# Swap by swap: a minibinder for phosphomevalonate dehydratase

The target was the small subunit of an archaeal phosphomevalonate dehydratase.

Target sequence: MSKVKIKARTIVEGQVEGKALISKDPISFYGGVDPETGIVREKGHSLEGVSIANKILIFPYGKGSTVGSYVILALAKNNVAPKAIINLESEPIIIIGCILTGIPLVDRPEKNIFDIVKDDDNVKVIARKDSAYILVSRDKFREKL

Starting binder: DEDEDEEDEEEDEDEIIEEFEGDPELPEEVKELLKELLKIVDTGDKRQYRRAYRALIALIREGKKKGEFNEPFIKALKKVAEKIKKKIEQ

The predicted pose of the binder on its target:
């Protein structure tokens, strides 16, 4: 399968493309992500030690301190923010952070994104005023079939 | 009635920022977040205003429930929310 299209809801508009970074664990931005490097610091988190910088970051929802929006702002100022965020349901922490930084944000994907997307898949996010699309490309079978 | 709503009616962004900057109970990262939130009113996009307003009100409620925001921060967030609300209403 070369491409999958998933409809979603737009929170912050934009169109970007990049490599997927996916976690079934919620992310705590305040205390759980280094604002200077984008590296996930939370011990035991599935992304521990991995930078979220320049990824299409996919996780179910935010957790932790309600000032996590400040960390998203710092990530953008340090040029280590994700290219876009995809949530199951975005929370105020994530929404405000993405509004302030212009990071495209979509949520409520209409298909089970965790069953479809793997790390390093190419993902294009098209977030328009009325709806959003998540285009997932994986070229694992490059051979002639 | 001479209630104390004058600051809501006449406070501009610079007055709100000055109040934050002078408050020792607000962490610097919080002060930075508040200043960036005030810039939302410059975007001109009413759909974005509505989303920001709703998210901000929800953030205030969560922060109060979790005990994460002191009263000066809650007051400051409410002032920012009122600025955005006025832009929604024109």
């Amino acid at each position: 399968m070369s491409k999958v299209k998933i409809k979603a809801r737009t929170i912050v508009e934009g169109q970007v493309e990049g490599k997927a970074l996916i976690s079934k664990d919620p992310i705590s931005f305040y205390g759980g992500v280094d604002p200077e490097t984008g590296i996930v610091r939370e011990k035991g988190h599935s992304l521990e030690g991995v930078s979220i910088a320049n990824k299409i970051l996919i996780f179910p929802y935010g957790k932790g301190s309600t000032v996590g929006s400040y960390v998203i702002l710092a990530l953008a100022k340090n040029n280590v923010a994700p290219k876009a965020i995809i949530n199951l349901e975005s929370e105020p922490i994530i929404i405000i952070g993405c509004i302030l930084t212009g990071i495209p944000l979509v949520d409520r994907p209409e298909k089970n994104i965790f069953d479809i997307v793997k790390d390093d898949d190419n993902v294009k996010v098209i977030a328009r005023k009325d709806s959003a699309y998540i285009l997932v490309s994986r070229d694992k079978f490059r051979e002639k079939l | 009635d001479e209630d104390e709503d004058e600051e809501d009616e006449e406070e501009d962004e610079d007055e709100i920022i000055e109040e934050f900057e002078g408050d020792p109970e607000l962490p610097e990262e919080v002060k930075e977040l508040l200043k960036e939130l005030l810039k939302i009113v410059d975007t001109g996009d009413k759909r974005q205003y509505r989303r920001a307003y709703r998210a901000l009100i929800a953030l205030i409620r969560e922060g109060k429930k979790k005990g994460e925001f002191n009263e000066p921060f809650i007051k400051a967030l409410k002032k920012v929310a009122e600025k955005i609300k006025k832009k929604i209403e024109q």

Every structure and outcome here came from computer prediction, with nothing measured in the lab.

## 1. G63S and K66H

These swaps in the binder's third helix were predicted to be harmful. Binder Lys66 had hydrogen-bonded to the backbone of target Gly64, whereas the shorter histidine found no steady partner, and neither did Ser63. Nearby, binder Glu68 lost its hydrogen bonds to target Thr66. The starting binder remained the parent, the best design so far and the base for further swaps.

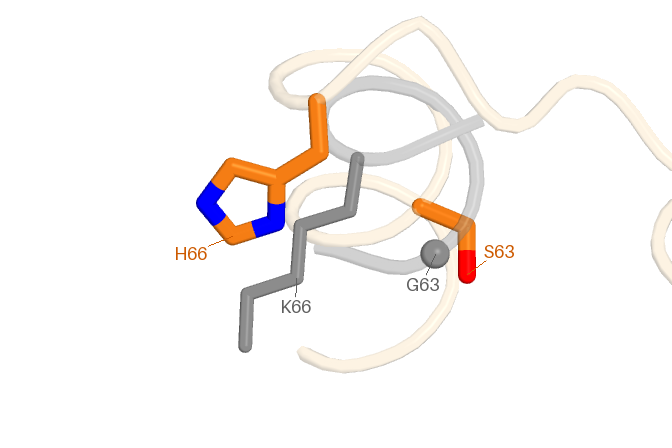
K66H and G63S, with the old binder overlaid on the new pose and old side chains gray, new ones orange and blue reserved for target residues, none close enough to draw here. Dashes in these pictures mark polar contacts in a single prediction; the text counts only contacts that most of the models share.

## 2. A55H and E62Y

The modelled interface deteriorated sharply, and the binder could not be placed reliably. Its Ala55 had rested against target Ile95 and Ile96, while its Glu62 had only grazed the target. A bulky, polar histidine may have fitted poorly against those isoleucines, though the tyrosine could also have contributed.

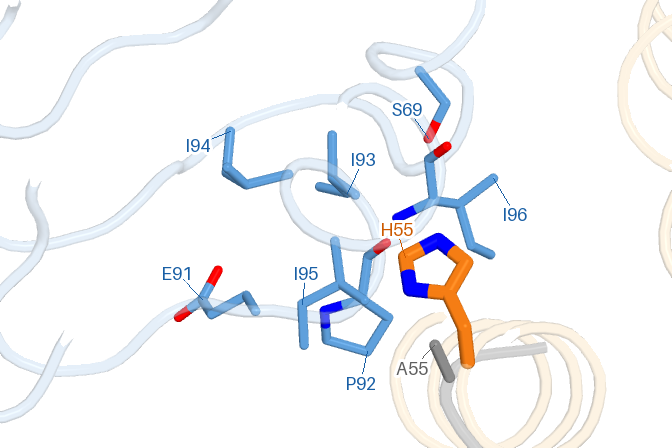
A55H, overlaid on the parent's pose, near target Pro92, Ile95 and Ile96.

## 3. E32R, L56E and F69L

This trio was predicted to be very harmful, leaving the binding position uncertain. Binder Glu32 had formed a salt bridge with target Lys77, which arginine would tend to repel. Glutamate replaced the binder leucine lying against target Ile96, and leucine replaced the ring against target Thr66. Any of these might have mattered.

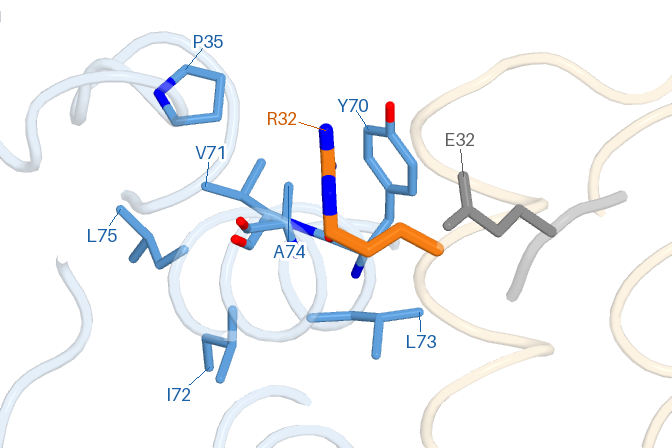
E32R, overlaid on the parent's pose, near target Tyr70 and Leu73.

## 4. L33F and R51I

With these swaps, the modelled interface improved greatly. In the binder's second helix, Leu33 had packed only on target Ser69; phenylalanine also reached Tyr70, Ile96 and Leu100, its broad ring apparently suiting that largely hydrophobic surface. Binder Ile51 gave up arginine's hydrogen bonds to the backbone of target Thr10 and Ile11 but still leaned on Ile11, and binder Arg47 took over bonding to Thr10. Both swaps were carried forward.

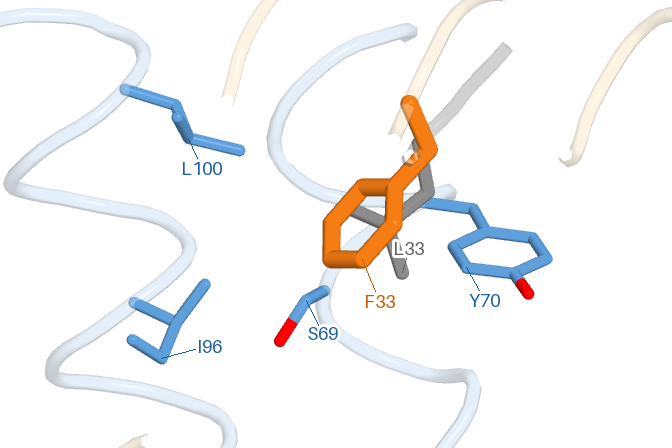
L33F with target Ser69, Tyr70, Ile96 and Leu100.

## 5. Q48T and F69Y

The pair was predicted to be helpful and joined the parent. In the loop after the binder's third helix, Tyr69 kept phenylalanine's packing on target Thr66, extended it to Val67 and added hydrogen bonds to Thr66's side chain and backbone. Binder Thr48 largely withdrew from target Ile99. Tyrosine's hydroxyl offered the likelier explanation, although neither swap was tested alone.

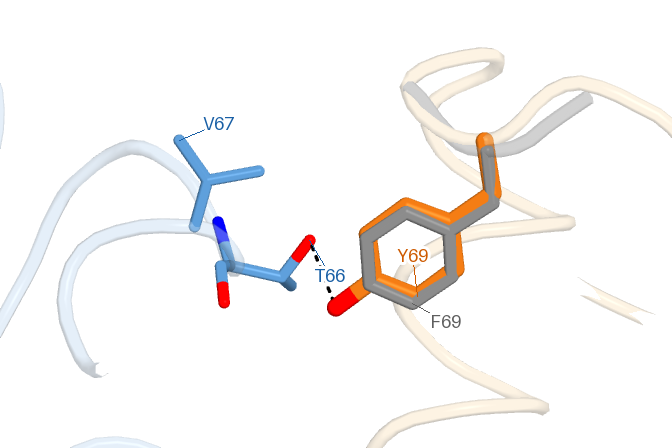
F69Y with target Thr66 and Val67.

## 6. V30A, I40V and F73E

The modelled interface improved with these three swaps, and all were kept. The smaller binder residues held their contacts, Ala30 with target Tyr70 and Val40 with target Ile99 and Leu100. In the binder's fourth helix, Glu73 hydrogen-bonded to target Tyr70, where phenylalanine had only packed. That bond may have helped, but other contacts shifted too: binder Leu59 gained target Ile96, while binder Tyr69 lost its backbone bond to target Thr66.

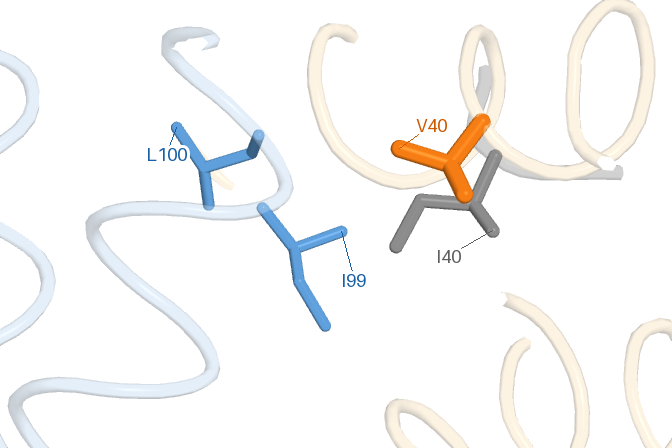
I40V with target Ile99 and Leu100.

## 7. I51L and A52N

This design was predicted to be harmful, so the parent stayed. Binder Leu51 touched target Ile11 and Ile95 as well as Ile99, isoleucine's partner, and binder Asn52 also settled against Ile99. The added contacts did not explain the decline, though pressing a polar amide against a hydrophobic side chain may have carried a cost.

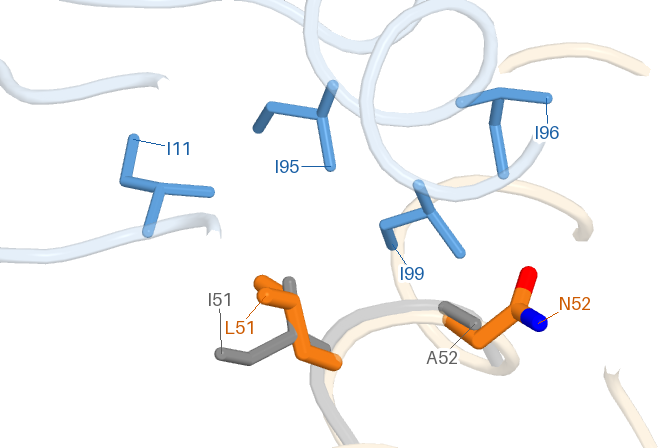
I51L and A52N with target Ile11, Ile95, Ile96 and Ile99.

## 8. E68D and K79N

The swaps were predicted to be harmless but brought no gain, and were not kept. Binder Asp68 reproduced glutamate's hydrogen bonds to target Ser65 and Thr66, suggesting that a shorter acid could serve this polar site. Binder position 79 had no lasting target contact with either residue.

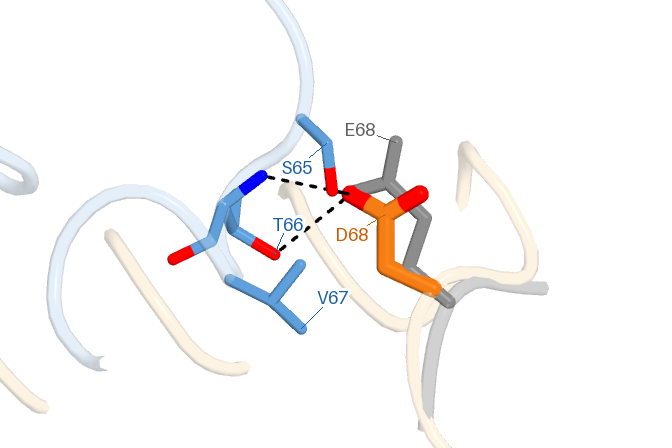
E68D with target Ser65, Thr66 and Val67.

## 9. E36Y, V40T and L59F

Here the modelled interface deteriorated severely. Binder Leu59 had nestled among target Thr66, Pro92, Ile93 and Ile96; phenylalanine lost Pro92 and Ile93, perhaps because a flat ring fitted less well. Binder Tyr36 traded contact with target Lys77 for Leu100, which the more polar binder Thr40 no longer touched. The blame could not be divided among them.

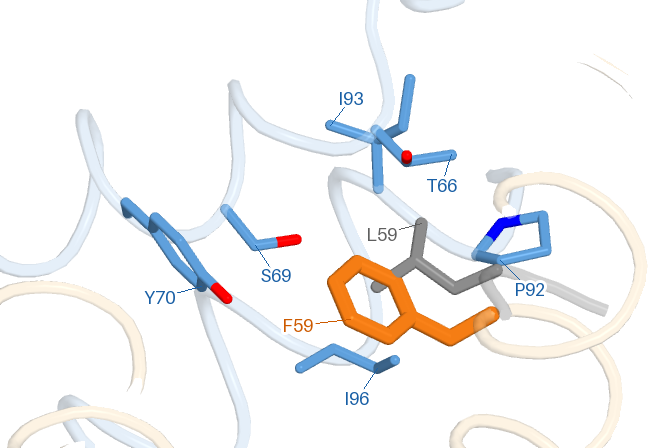
L59F with target Thr66, Pro92, Ile93 and Ile96.

## 10. F33L and A55M

Together these were predicted to be highly harmful, and no dependable arrangement of the complex emerged. The binder lost the ring that spanned target Ser69, Tyr70, Ile96 and Leu100. It also gained a long methionine where alanine had sat close to target Pro92, Ile95 and Ile96, possibly holding the helix away.

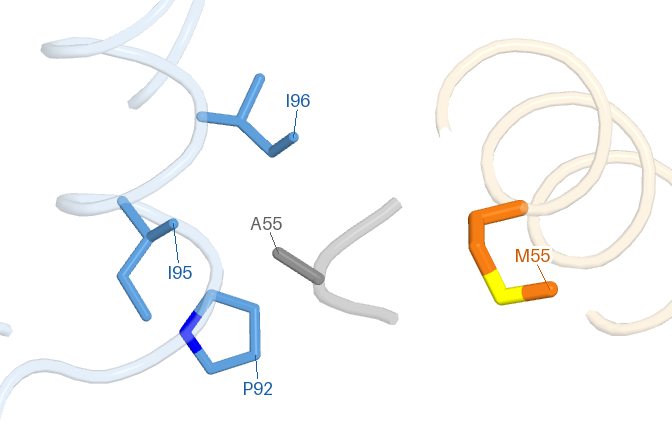
A55M, overlaid on the parent's pose, with target Pro92, Ile95 and Ile96.

## 11. L56S and E68P

A large deterioration of the modelled interface followed. Binder Pro68, unable to form glutamate's side-chain hydrogen bonds, merely brushed target Ser65, Thr66 and Val67. Binder position 56 only skimmed target Ile96 before and after, but serine might have weakened the binder's own core. Binder Val40 also lost its packing on target Ile99 and Leu100.

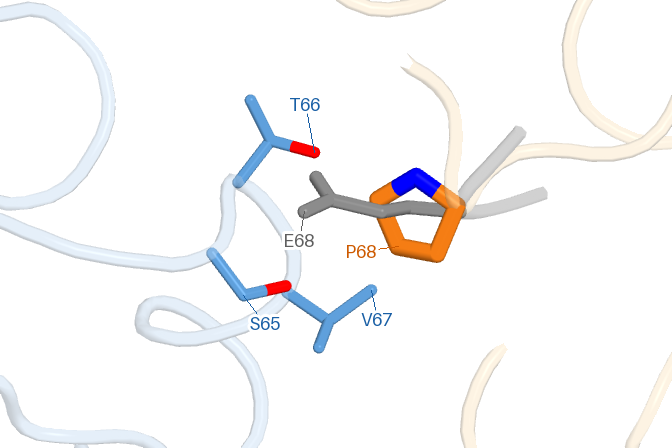
E68P with target Ser65, Thr66 and Val67.

## 12. F33L and R47L

These swaps were predicted to be harmful. Binder Leu33 kept target Ser69, Tyr70 and Leu100 but fell short of Ile96. Binder Leu47 lost arginine's hydrogen bond to the backbone of target Thr10 and lay against Lys129 instead. Design 10 shared F33L and fared much worse, which pointed to A55M as an extra burden there.

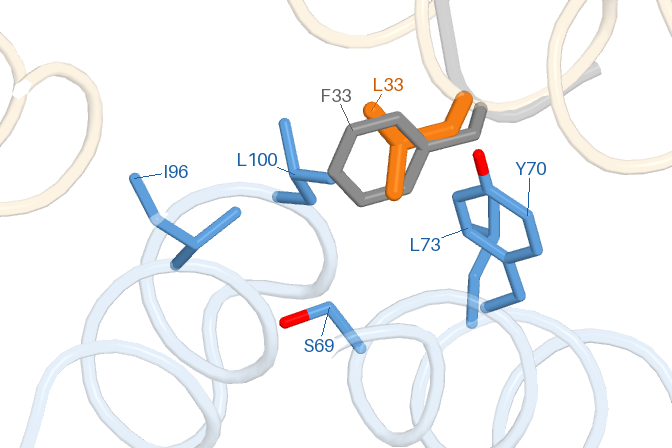
F33L with target Ser69, Tyr70, Leu73, Ile96 and Leu100.

## 13. A58N and G63V

The modelled interface deteriorated greatly. Binder Ala58 had packed on target Pro92, which asparagine scarcely touched, and binder Val63, like glycine, only grazed target Thr66. Binder Glu62 lost target Thr66, and binder Glu68 lost target Ser65. Larger side chains may have displaced this end of the helix.

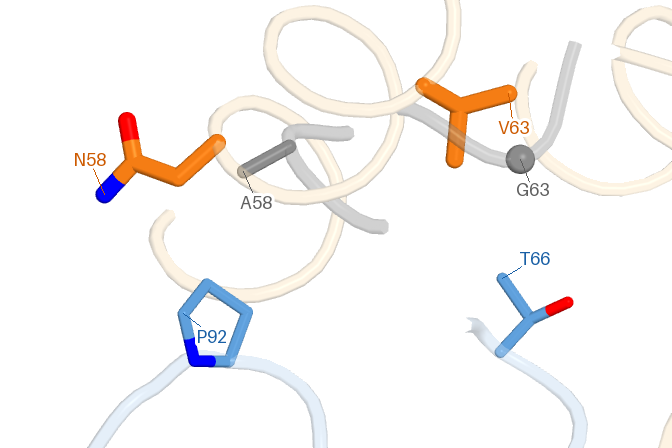
A58N and G63V with target Thr66 and Pro92.

## 14. R47L and A55L

The prediction for this pair was harmful. Binder Leu55 met the same target residues as alanine, Pro92, Ile95 and Ile96, so its bulk found no new partner. Binder Leu47 made no stable contact, and binder Val40 came away from target Ile99 and Leu100, as might happen if leucine wedged the surfaces apart.

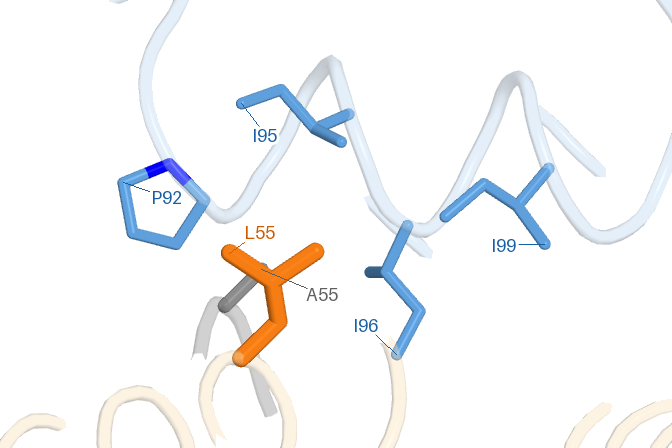
A55L with target Pro92, Ile95, Ile96 and Ile99.

## 15. V40M, R47L and E68N

This combination was predicted to be harmless, with no advantage, so the parent was retained. Binder Asn68 preserved the hydrogen bonds to the side chains of target Ser65 and Thr66, though not to the backbone. Binder Met40 only lightly touched target Ile99 and Leu100, and binder Leu47 again traded target Thr10 for Lys129. Tolerance of R47L here suggested that F33L and A55L drove the declines in designs 12 and 14, unless the other swaps masked its cost.

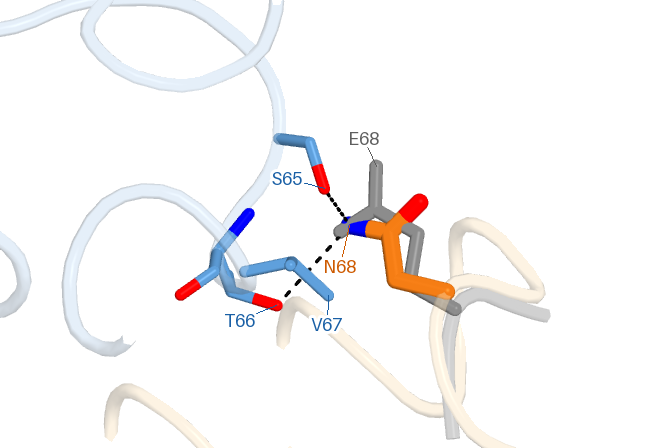
E68N with target Ser65, Thr66 and Val67.

## 16. F33V, I51F and L56K

These swaps were predicted to be severely harmful, and the binder's placement became unreliable. On the binder, Val33 was probably too short to cover the ring's patch, Phe51 added bulk beside target Ile99, and Lys56 brought a charge near target Ile96. Their separate effects remained unknown.

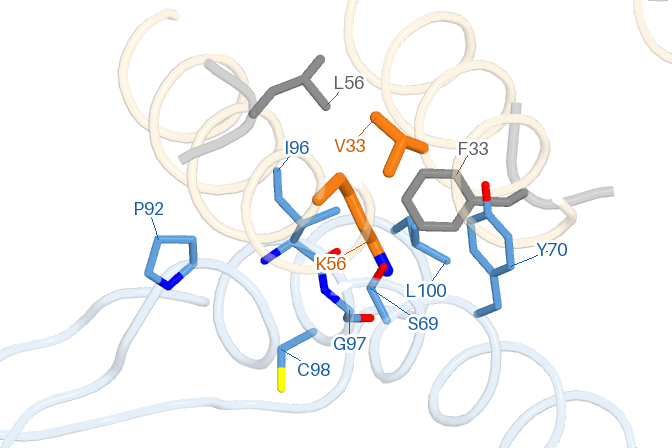
F33V and L56K, overlaid on the parent's pose, with target Ser69, Tyr70, Ile96 and Leu100.

## What the target wanted from a binder

Design 6 was the best overall, with a confidently predicted interface greatly improved over the start. It carried V30A, L33F, I40V, Q48T, R51I, F69Y and F73E.

Final binder: DEDEDEEDEEEDEDEIIEEFEGDPELPEEAKEFLKELLKVVDTGDKRTYRIAYRALIALIREGKKKGEYNEPEIKALKKVAEKIKKKIEQ

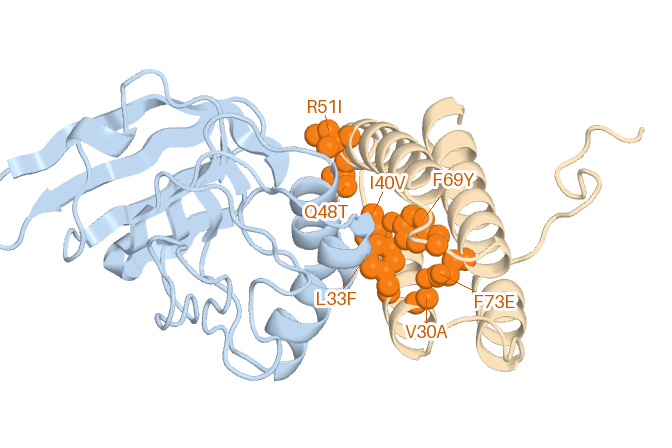
The whole final complex, with the target pale blue, the binder pale orange and side chains that differ from the start as orange spheres.

Most evidence came from combined swaps, so the preferences of individual positions were inferred. At the hydrophobic center, the predictions favored an aromatic ring at binder position 33, spanning target Ser69, Tyr70, Ile96 and Leu100. They also favored binder Leu59 among target Thr66, Pro92, Ile93 and Ile96, binder Val40 and Ile51 beside target Ile99, and small alanines at binder positions 55 and 58 against target Pro92.

Around that center, they favored polar partners. Binder position 68 accepted glutamate, aspartate or asparagine for hydrogen bonding to target Ser65 and Thr66, with binder Tyr69 also bonding to Thr66. The best design further paired binder Lys66 with the backbone of target Gly64, binder Glu73 with target Tyr70, and binder Glu32 with target Lys77.

On the binder, the predictions argued against shrinking Phe33, enlarging Ala52, Ala55, Ala58 or Gly63, placing a ring at 59, making Leu56 polar or charged, and putting proline at 68.